# Reading a minibinder's interface with ribonuclease VapC

Our starting design is an 84-residue minibinder whose second and third helices lie against a largely helical face of the target, ribonuclease VapC from the Terrabacteria group.

Target sequence: MRAVFVDTSALVALKNKSNTNHLEASRCFQELLATGTRLITTNFVFDETYTLLQRRMNHEVAVEFGKTLRASEIIRYLRITKELEDKAWEIAVKYKDKSFSFTDCTSFAVMESLGIREAFAFDECFGQFGLQVVP

Starting binder: RSYFQRQLDDVDLDELGIDEDDIDDDGNEALNRLFMRIYRRLFRLVRPFLGGGEDDEDDEEFYRAGEPPTRRAFREAVREKKRQ

The predicted pose of the binder on its target:
Amino acid sequence: MRAVFVDTSALVALKNKSNTNHLEASRCFQELLATGTRLITTNFVFDETYTLLQRRMNHEVAVEFGKTLRASEIIRYLRITKELEDKAWEIAVKYKDKSFSFTDCTSFAVMESLGIREAFAFDECFGQFGLQVVP
Amino acid sequence: RSYFQRQLDDVDLDELGIDEDDIDDDGNEALNRLFMRIYRRLFRLVRPFLGGGEDDEDDEEFYRAGEPPTRRAFREAVREKKRQ
């Protein structure tokens, strides 16, 4: 079964109609669901997305996003464990010449741990880490 | 199994008059009605993640954006069901 990690950049693009990637994100999301793809994200991605939506849009949008994601039956919401956080730290230390945020490193750690090779994202960091990016 | 494969489990394609030759016919009314019924259900799963702030805008734009790739997945599911 295909599994795809859902990044902050995709969630923001979906939620914000003014985002330049909005239409493309909608197409990609619907195709992923239509093909039976398992979608996964994390509490670190939630934190980053919530914060961006609150700052760039408003509190109501951020809270509604949180309610949607936390209740979602179509995106698995995974909490970063201590083990995954430690692995993320190792990645951050190893890739000194890359501009990976710590959230990115936690995403890479989850993807490696679960054998997930594809990310739904509009961020170059996933490709820089050697992962496939959709759309 | 894809979403469309699951949605087609209870559908009798022969009763609907859908033959293998019809699958690539964009003008087939029975096939189009079946697709739109199933696609509308999928869109309800997507809708909570869309929009921002003022989110009472017409869903039509999002329907159109998702239709081509979704219709391709639907056609593949119909082909698979006919092969069985």

From helix 2, the binder's Leu42, Val46 and Phe49 meet a greasy target patch that includes Phe29, Leu33 and Ile74. The following loop reaches the target's Leu14, while helices 1 and 3 converge on its Ala34. Every structure and binding effect here, however plausible, is computed rather than measured.

Each candidate edits the incumbent, our best binder so far.

## 1. S2L and Y3L

With S2L and Y3L, predicted association is disfavored relative to the incumbent. The binder's Ser2 rests on the target's Thr35, and Tyr3 lies against its Ala34, sharing a backbone hydrogen bond. The edited binder cannot be placed reliably, so we cannot tell which leucine is responsible.

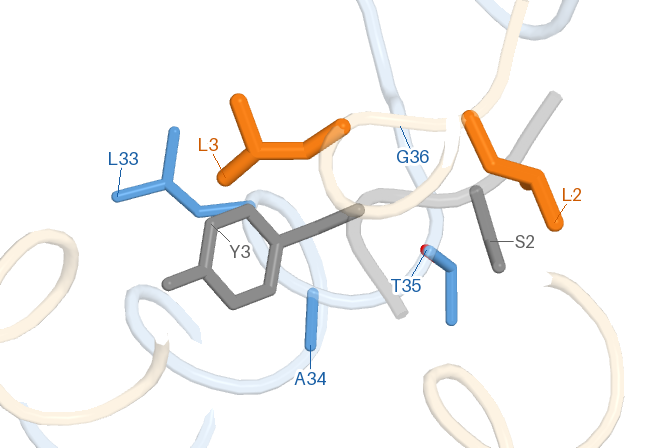
S2L and Y3L near the target's Leu33 through Gly36, with old side chains gray, new ones orange and target residues blue. The close-ups each come from a single predicted structure, whose polar contacts are dashed; the text follows the consensus of the predictions, so the two can differ.

## 2. L42A

Judged against the incumbent, L42A confers greatly diminished predicted binding. Leu42, in binder helix 2, covers the target's Leu33 and Ala34. With alanine, no dependable pose emerges; a lone methyl probably leaves that nonpolar surface unfilled.

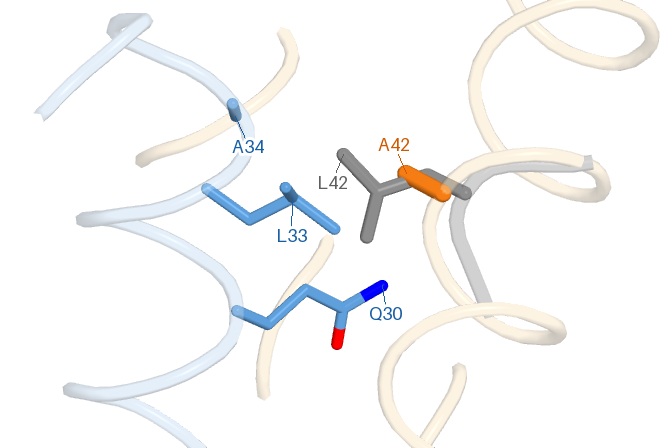
L42A beside the target's Gln30, Leu33 and Ala34.

## 3. L50F

Here we evaluate L50F, and the result is predicted to bind about as tightly as the incumbent. This loop side chain shifts from the target's Leu14 to its His22 and Ser26, while helix 2 loses some packing. The gains and losses may cancel, and we keep leucine.

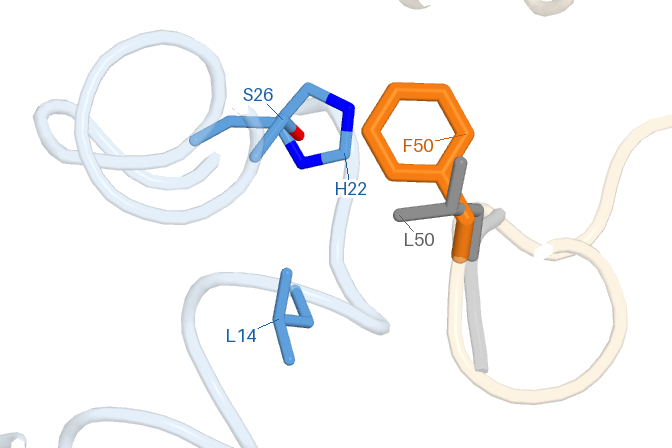
L50F with the target's Leu14, His22 and Ser26.

## 4. Y3F and F49W

Y3F with F49W is a probable improvement in modelled binding. Phe3 preserves the tyrosine's contacts with the target's Ala34. Trp49 retains the phenylalanine's target partners, Phe29, Thr68, Leu69, Ile74 and Ile75, and adds Leu11 and Ser72. The larger ring plausibly fills this hydrophobic pocket better, though neither edit is tested alone. Both enter the incumbent.

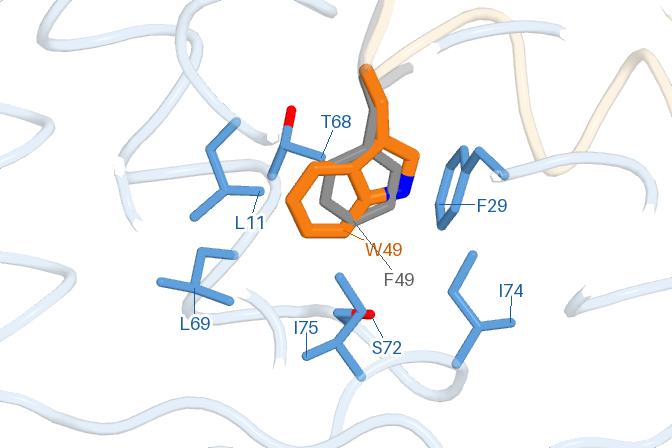
F49W among the target's Leu11, Phe29, Thr68, Leu69, Ser72, Ile74 and Ile75.

## 5. Y39S and P48N

For Y39S with P48N, predicted binding decreases sharply. In helix 2, Ser39 loses the tyrosine's hydrogen bond and packing with the target's Gln30, presumably for lack of reach. Asn48 only grazes the target's Lys15, which the proline's backbone hydrogen-bonded. Trp49 also slips off the target's Ile74, suggesting wider disruption.

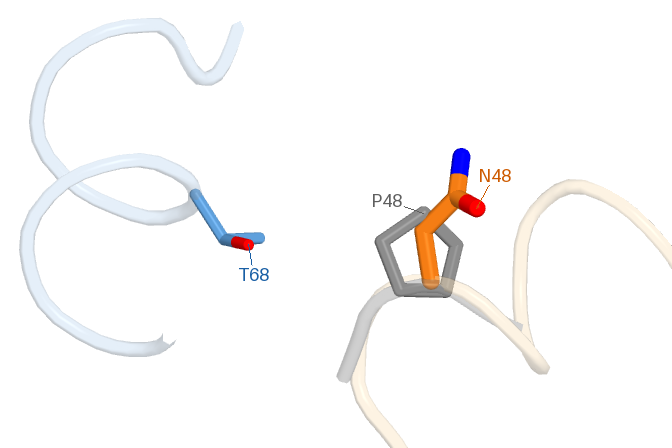
P48N beside the target's Thr68.

## 6. R1P and E61L

With R1P and E61L, predicted association is on par with the incumbent. Arginine and proline alike merely brush the target's Gly36 from the binder's tip. In helix 3, Leu61 makes less contact with the target's Leu23 than glutamate does, despite being greasier. Neither edit is kept.

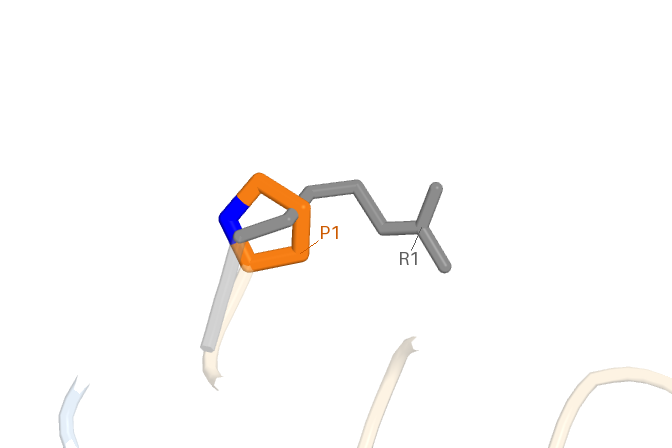
R1P, with no target residue near enough to draw.

## 7. F62A

Against the incumbent, F62A confers improved predicted binding. Phe62, in helix 3, leans on the target's His22 and Leu23; alanine gives up that packing but keeps the backbone hydrogen bond to its Gln30. The salt bridge with the target's Lys17 passes from the binder's Asp58 to Asp59. The contacts don't readily explain the gain, though removing the ring may let the helix settle. Ala62 is carried forward.

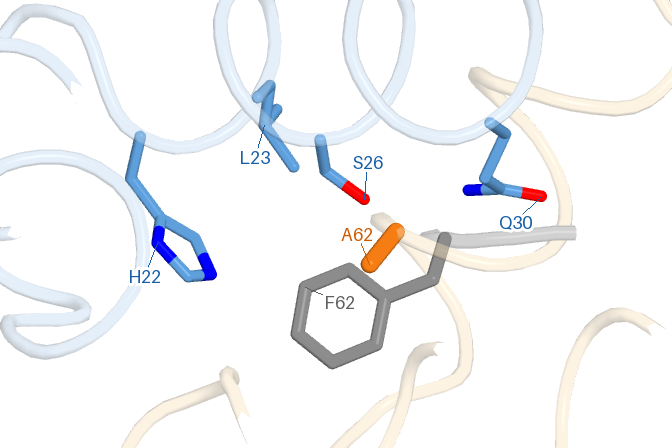
F62A near the target's His22, Leu23, Ser26 and Gln30.

## 8. A73S

We turn to A73S, which yields a looser predicted binder than the incumbent. Ala73, in helix 3, sits against the target's Ala34, whereas serine only skims Ala34 and Thr35. Contacts elsewhere reshuffle. A hydroxyl may be a poor match for this small nonpolar spot.

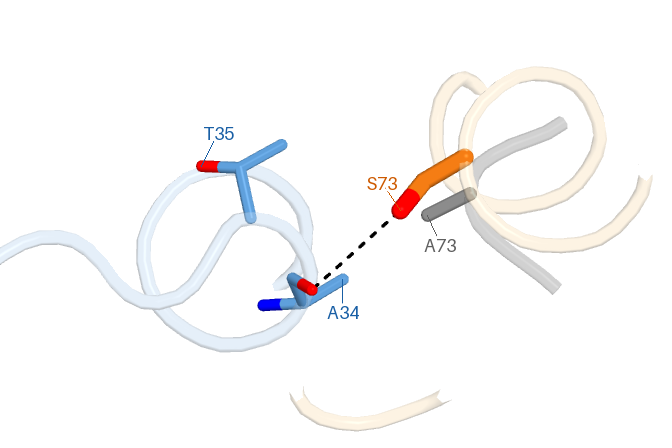
A73S opposite the target's Ala34 and Thr35.

## 9. L42M and A65G

L42M with A65G probably impairs modelled binding. Met42 keeps the leucine's contacts with the target's Gln30 and Ala34 and adds Leu33. Position 65 has little target contact before or after, but glycine could loosen helix 3. The binder's Phe3 also loses its packing against the target's Ala34. We cannot separate the edits' effects.

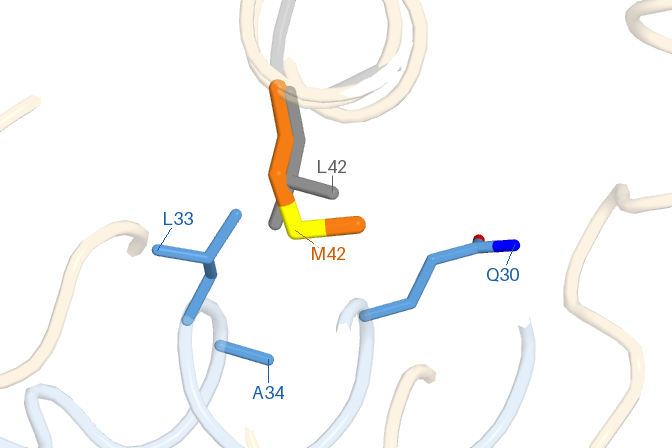
L42M against the target's Gln30, Leu33 and Ala34.

## 10. D58Q

For D58Q, predicted binding is essentially unchanged. Asp58, in helix 3, makes a backbone hydrogen bond to the target's Lys17; glutamine rests against that lysine instead. A negative charge seems dispensable here, and the incumbent stands.

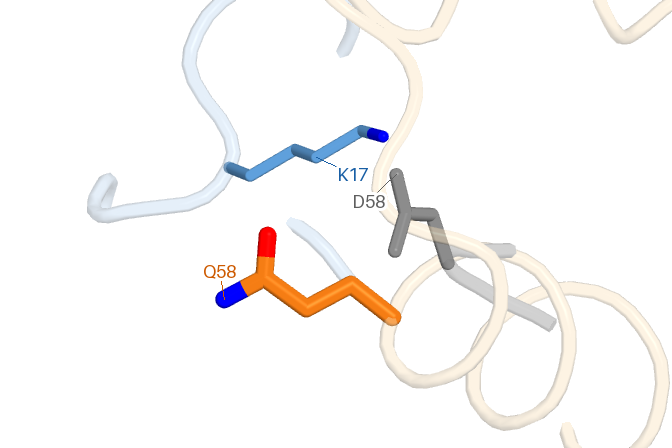
D58Q beside the target's Lys17.

## 11. F43L and T70M

With F43L and T70M, predicted association is favored over the incumbent. In helix 2, Leu43 largely surrenders the phenylalanine's contact with the target's Gln30. In helix 3, Met70 extends beyond the threonine's partner, the target's Ala34, to Gln30 and Glu31. The binder's Asp59 also gains a hydrogen bond to the target's His22. Methionine's flexible reach may help, but credit belongs to the pair, and both edits stay.

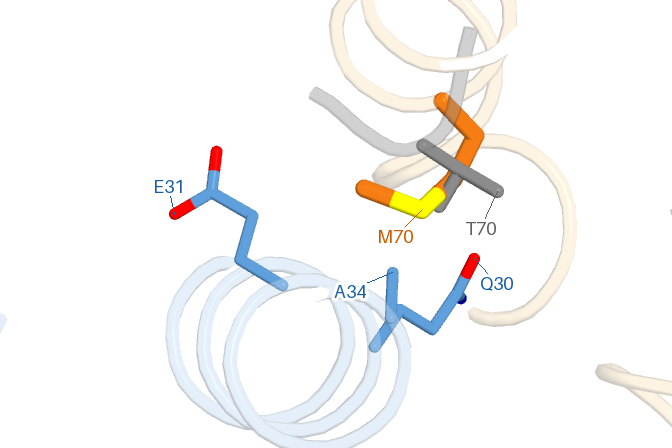
T70M alongside the target's Gln30, Glu31 and Ala34.

## 12. L34P and P48R

Judged against the incumbent, L34P with P48R confers much weaker predicted binding. Arg48 keeps the backbone bond to the target's Lys15, adding a salt bridge to Glu64 and a hydrogen bond to Thr68. Binder position 34 has no lasting target contact either way, but proline there could distort helix 2. That might explain why the binder's Phe3 and Tyr39 lose their hydrogen bonds, although arginine may contribute.

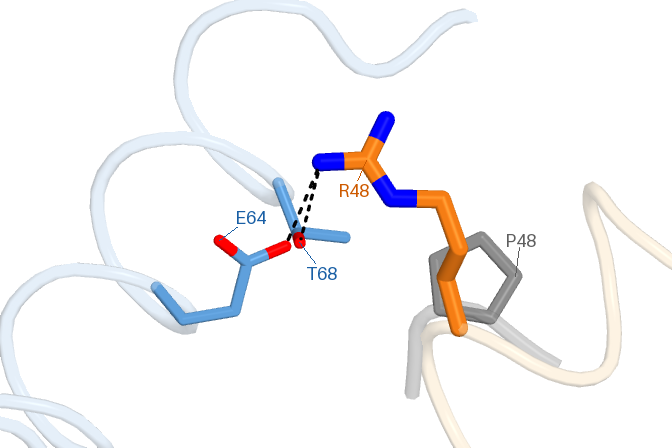
P48R with the target's Glu64 and Thr68.

## 13. L45I and L50M

Now we evaluate L45I with L50M, predicted to bind about as tightly as the incumbent. Ile45, in helix 2, meets the target's Ile74 more fully than leucine does. Met50 preserves contact with the target's Leu14 and Ser26, though the binder's Gly51 loses its backbone bond to Leu14. These conservative swaps appear tolerated; neither is adopted.

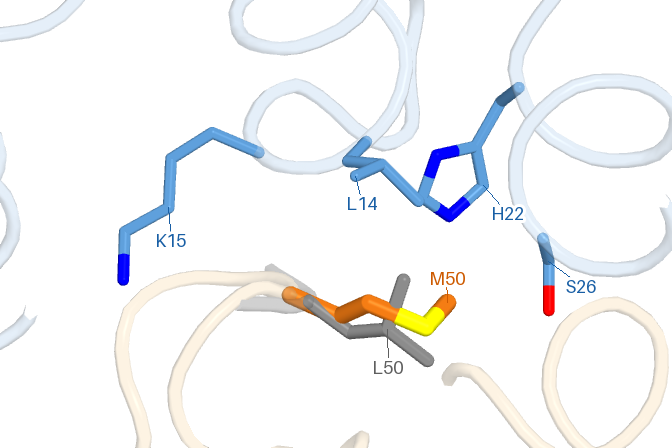
L50M near the target's Leu14, Lys15, His22 and Ser26.

## 14. L50M and P69V

L50M with P69V is probably a wash for modelled binding. Met50 again keeps the leucine's partners while Gly51's bond to the target's Leu14 disappears. In helix 3, Val69 retains the proline's contact with the target's Glu31 but drops Arg27, apparently at little cost. The incumbent stays.

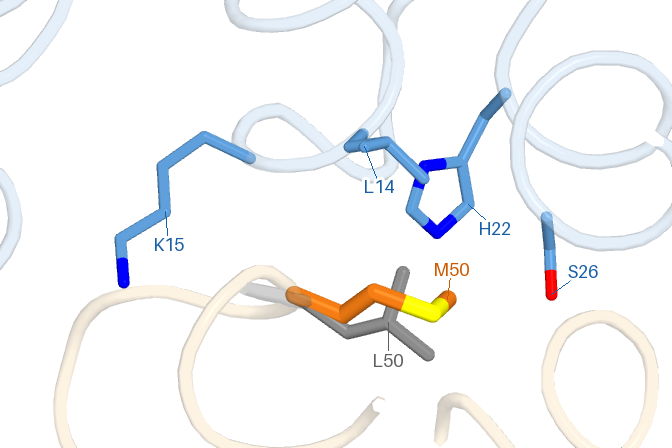
L50M amid the target's Leu14, Lys15, His22 and Ser26.

## 15. V46P and P48R

For V46P with P48R, predicted binding falls steeply. The incumbent's Val46 touches the target's Phe29, and Pro48 engages its Lys15 and Thr68; the candidate has no trustworthy pose. Proline at 46 removes a backbone hydrogen-bond donor and may deform helix 2, but Arg48 also features in candidate 12's decline.

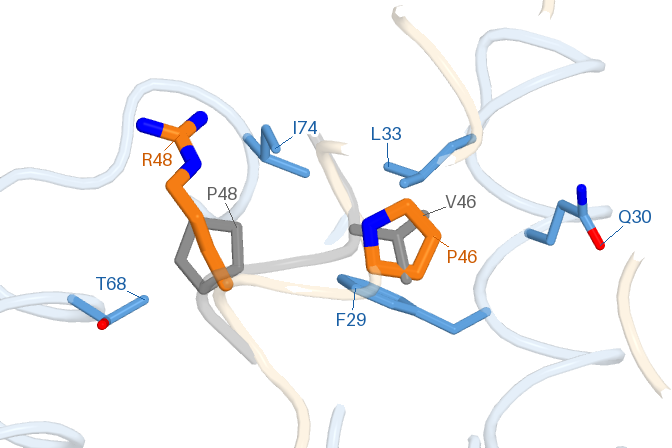
V46P and P48R near the target's Phe29, Gln30, Leu33, Thr68 and Ile74.

## 16. L45P and L50A

With L45P and L50A, predicted association is strongly disfavored relative to the incumbent. Pro45 gains closer contact with the target's Ile74 but may strain helix 2. Ala50 loses the leucine's hold on the target's Leu14 and Ser26. Phenylalanine and methionine are tolerated at 50, so lost bulk is another plausible cause.

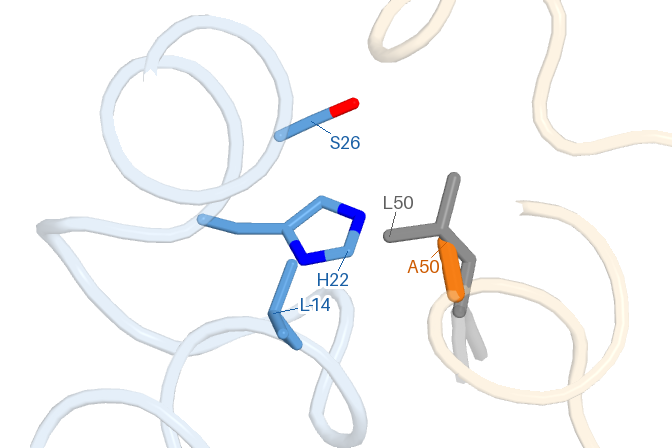
L50A facing the target's Leu14, His22 and Ser26.

## 17. R6L

Against the incumbent, R6L confers no appreciable change in predicted binding. Arg6, in helix 1, scarcely reaches the target's Gly36, and leucine finds no stable partner. This position seems peripheral, and we leave it alone.

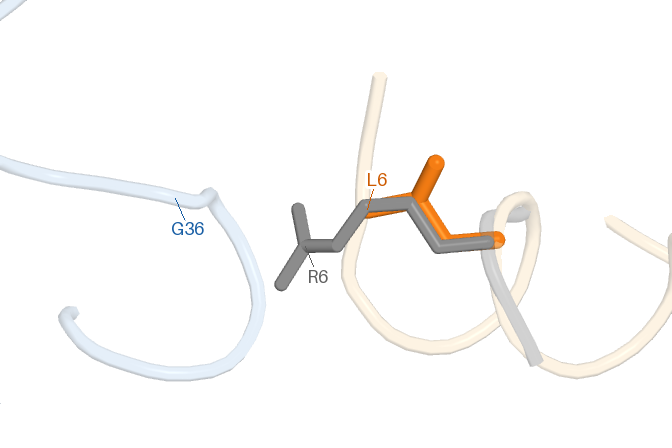
R6L near the target's Gly36.

## 18. V46Y and W49I

Here we evaluate V46Y with W49I, a far looser predicted binder than the incumbent. Tyr46 spreads from the target's Phe29 onto Leu33 and Ile74. Ile49 keeps the target's Phe29 and Thr68 and picks up Leu14, but abandons Leu11, Phe65, Leu69, Ser72, Ile74 and Ile75. An underfilled pocket is the likely problem, though tyrosine could also crowd it.

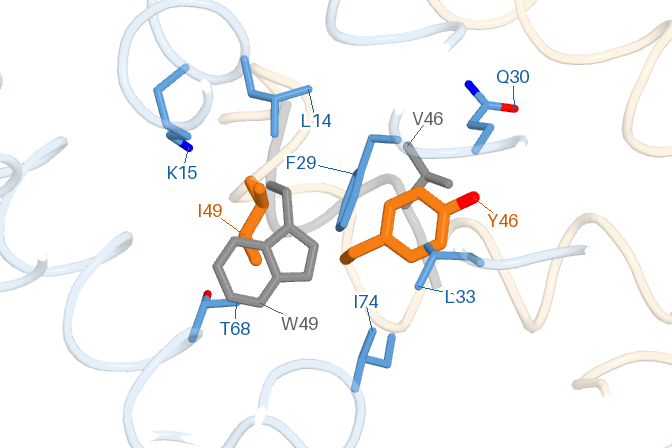
V46Y and W49I among the target's Leu14, Phe29, Leu33, Thr68 and Ile74.

## What this target wants

The best design is candidate 11, carrying Y3F, F43L, F49W, F62A and T70M. Its predicted binding is far better than the start's, with a confidently modelled interface.

Final binder: RSFFQRQLDDVDLDELGIDEDDIDDDGNEALNRLFMRIYRRLLRLVRPWLGGGEDDEDDEEAYRAGEPPMRRAFREAVREKKRQ

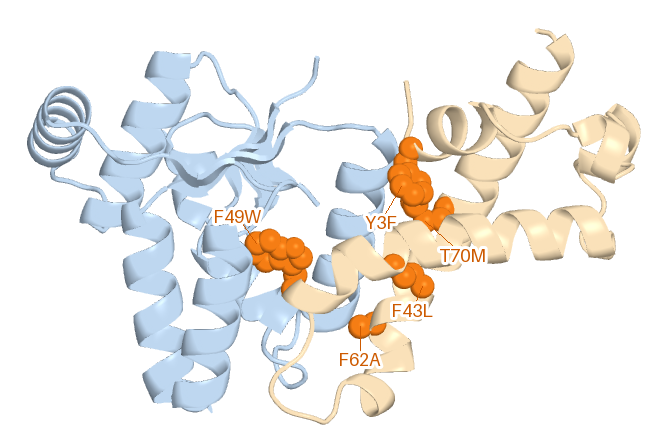
The final complex, with the target pale blue, the binder pale orange and side chains that differ from the start as orange spheres.

The predictions favor a hydrophobic center on helix 2: a large aromatic at binder position 49, filling the pocket around the target's Phe29, flanked by Leu42 and Val46. Position 50 accepts leucine, methionine or phenylalanine. Around this center, they favor retaining Tyr39's hydrogen bond to the target's Gln30, Pro48's backbone bond to its Lys15, and an aromatic at position 3 against its Ala34. Helix 3 does best with alanine at 62 and 73 and, paired with Leu43, methionine at 70.

They disfavor shrinking Leu42 and making position 73 polar. On evidence from paired edits only, they also caution against shrinking positions 39, 49 or 50, replacing Pro48, putting glycine at 65, or introducing new prolines into helix 2, even when the candidate gains attractive contacts.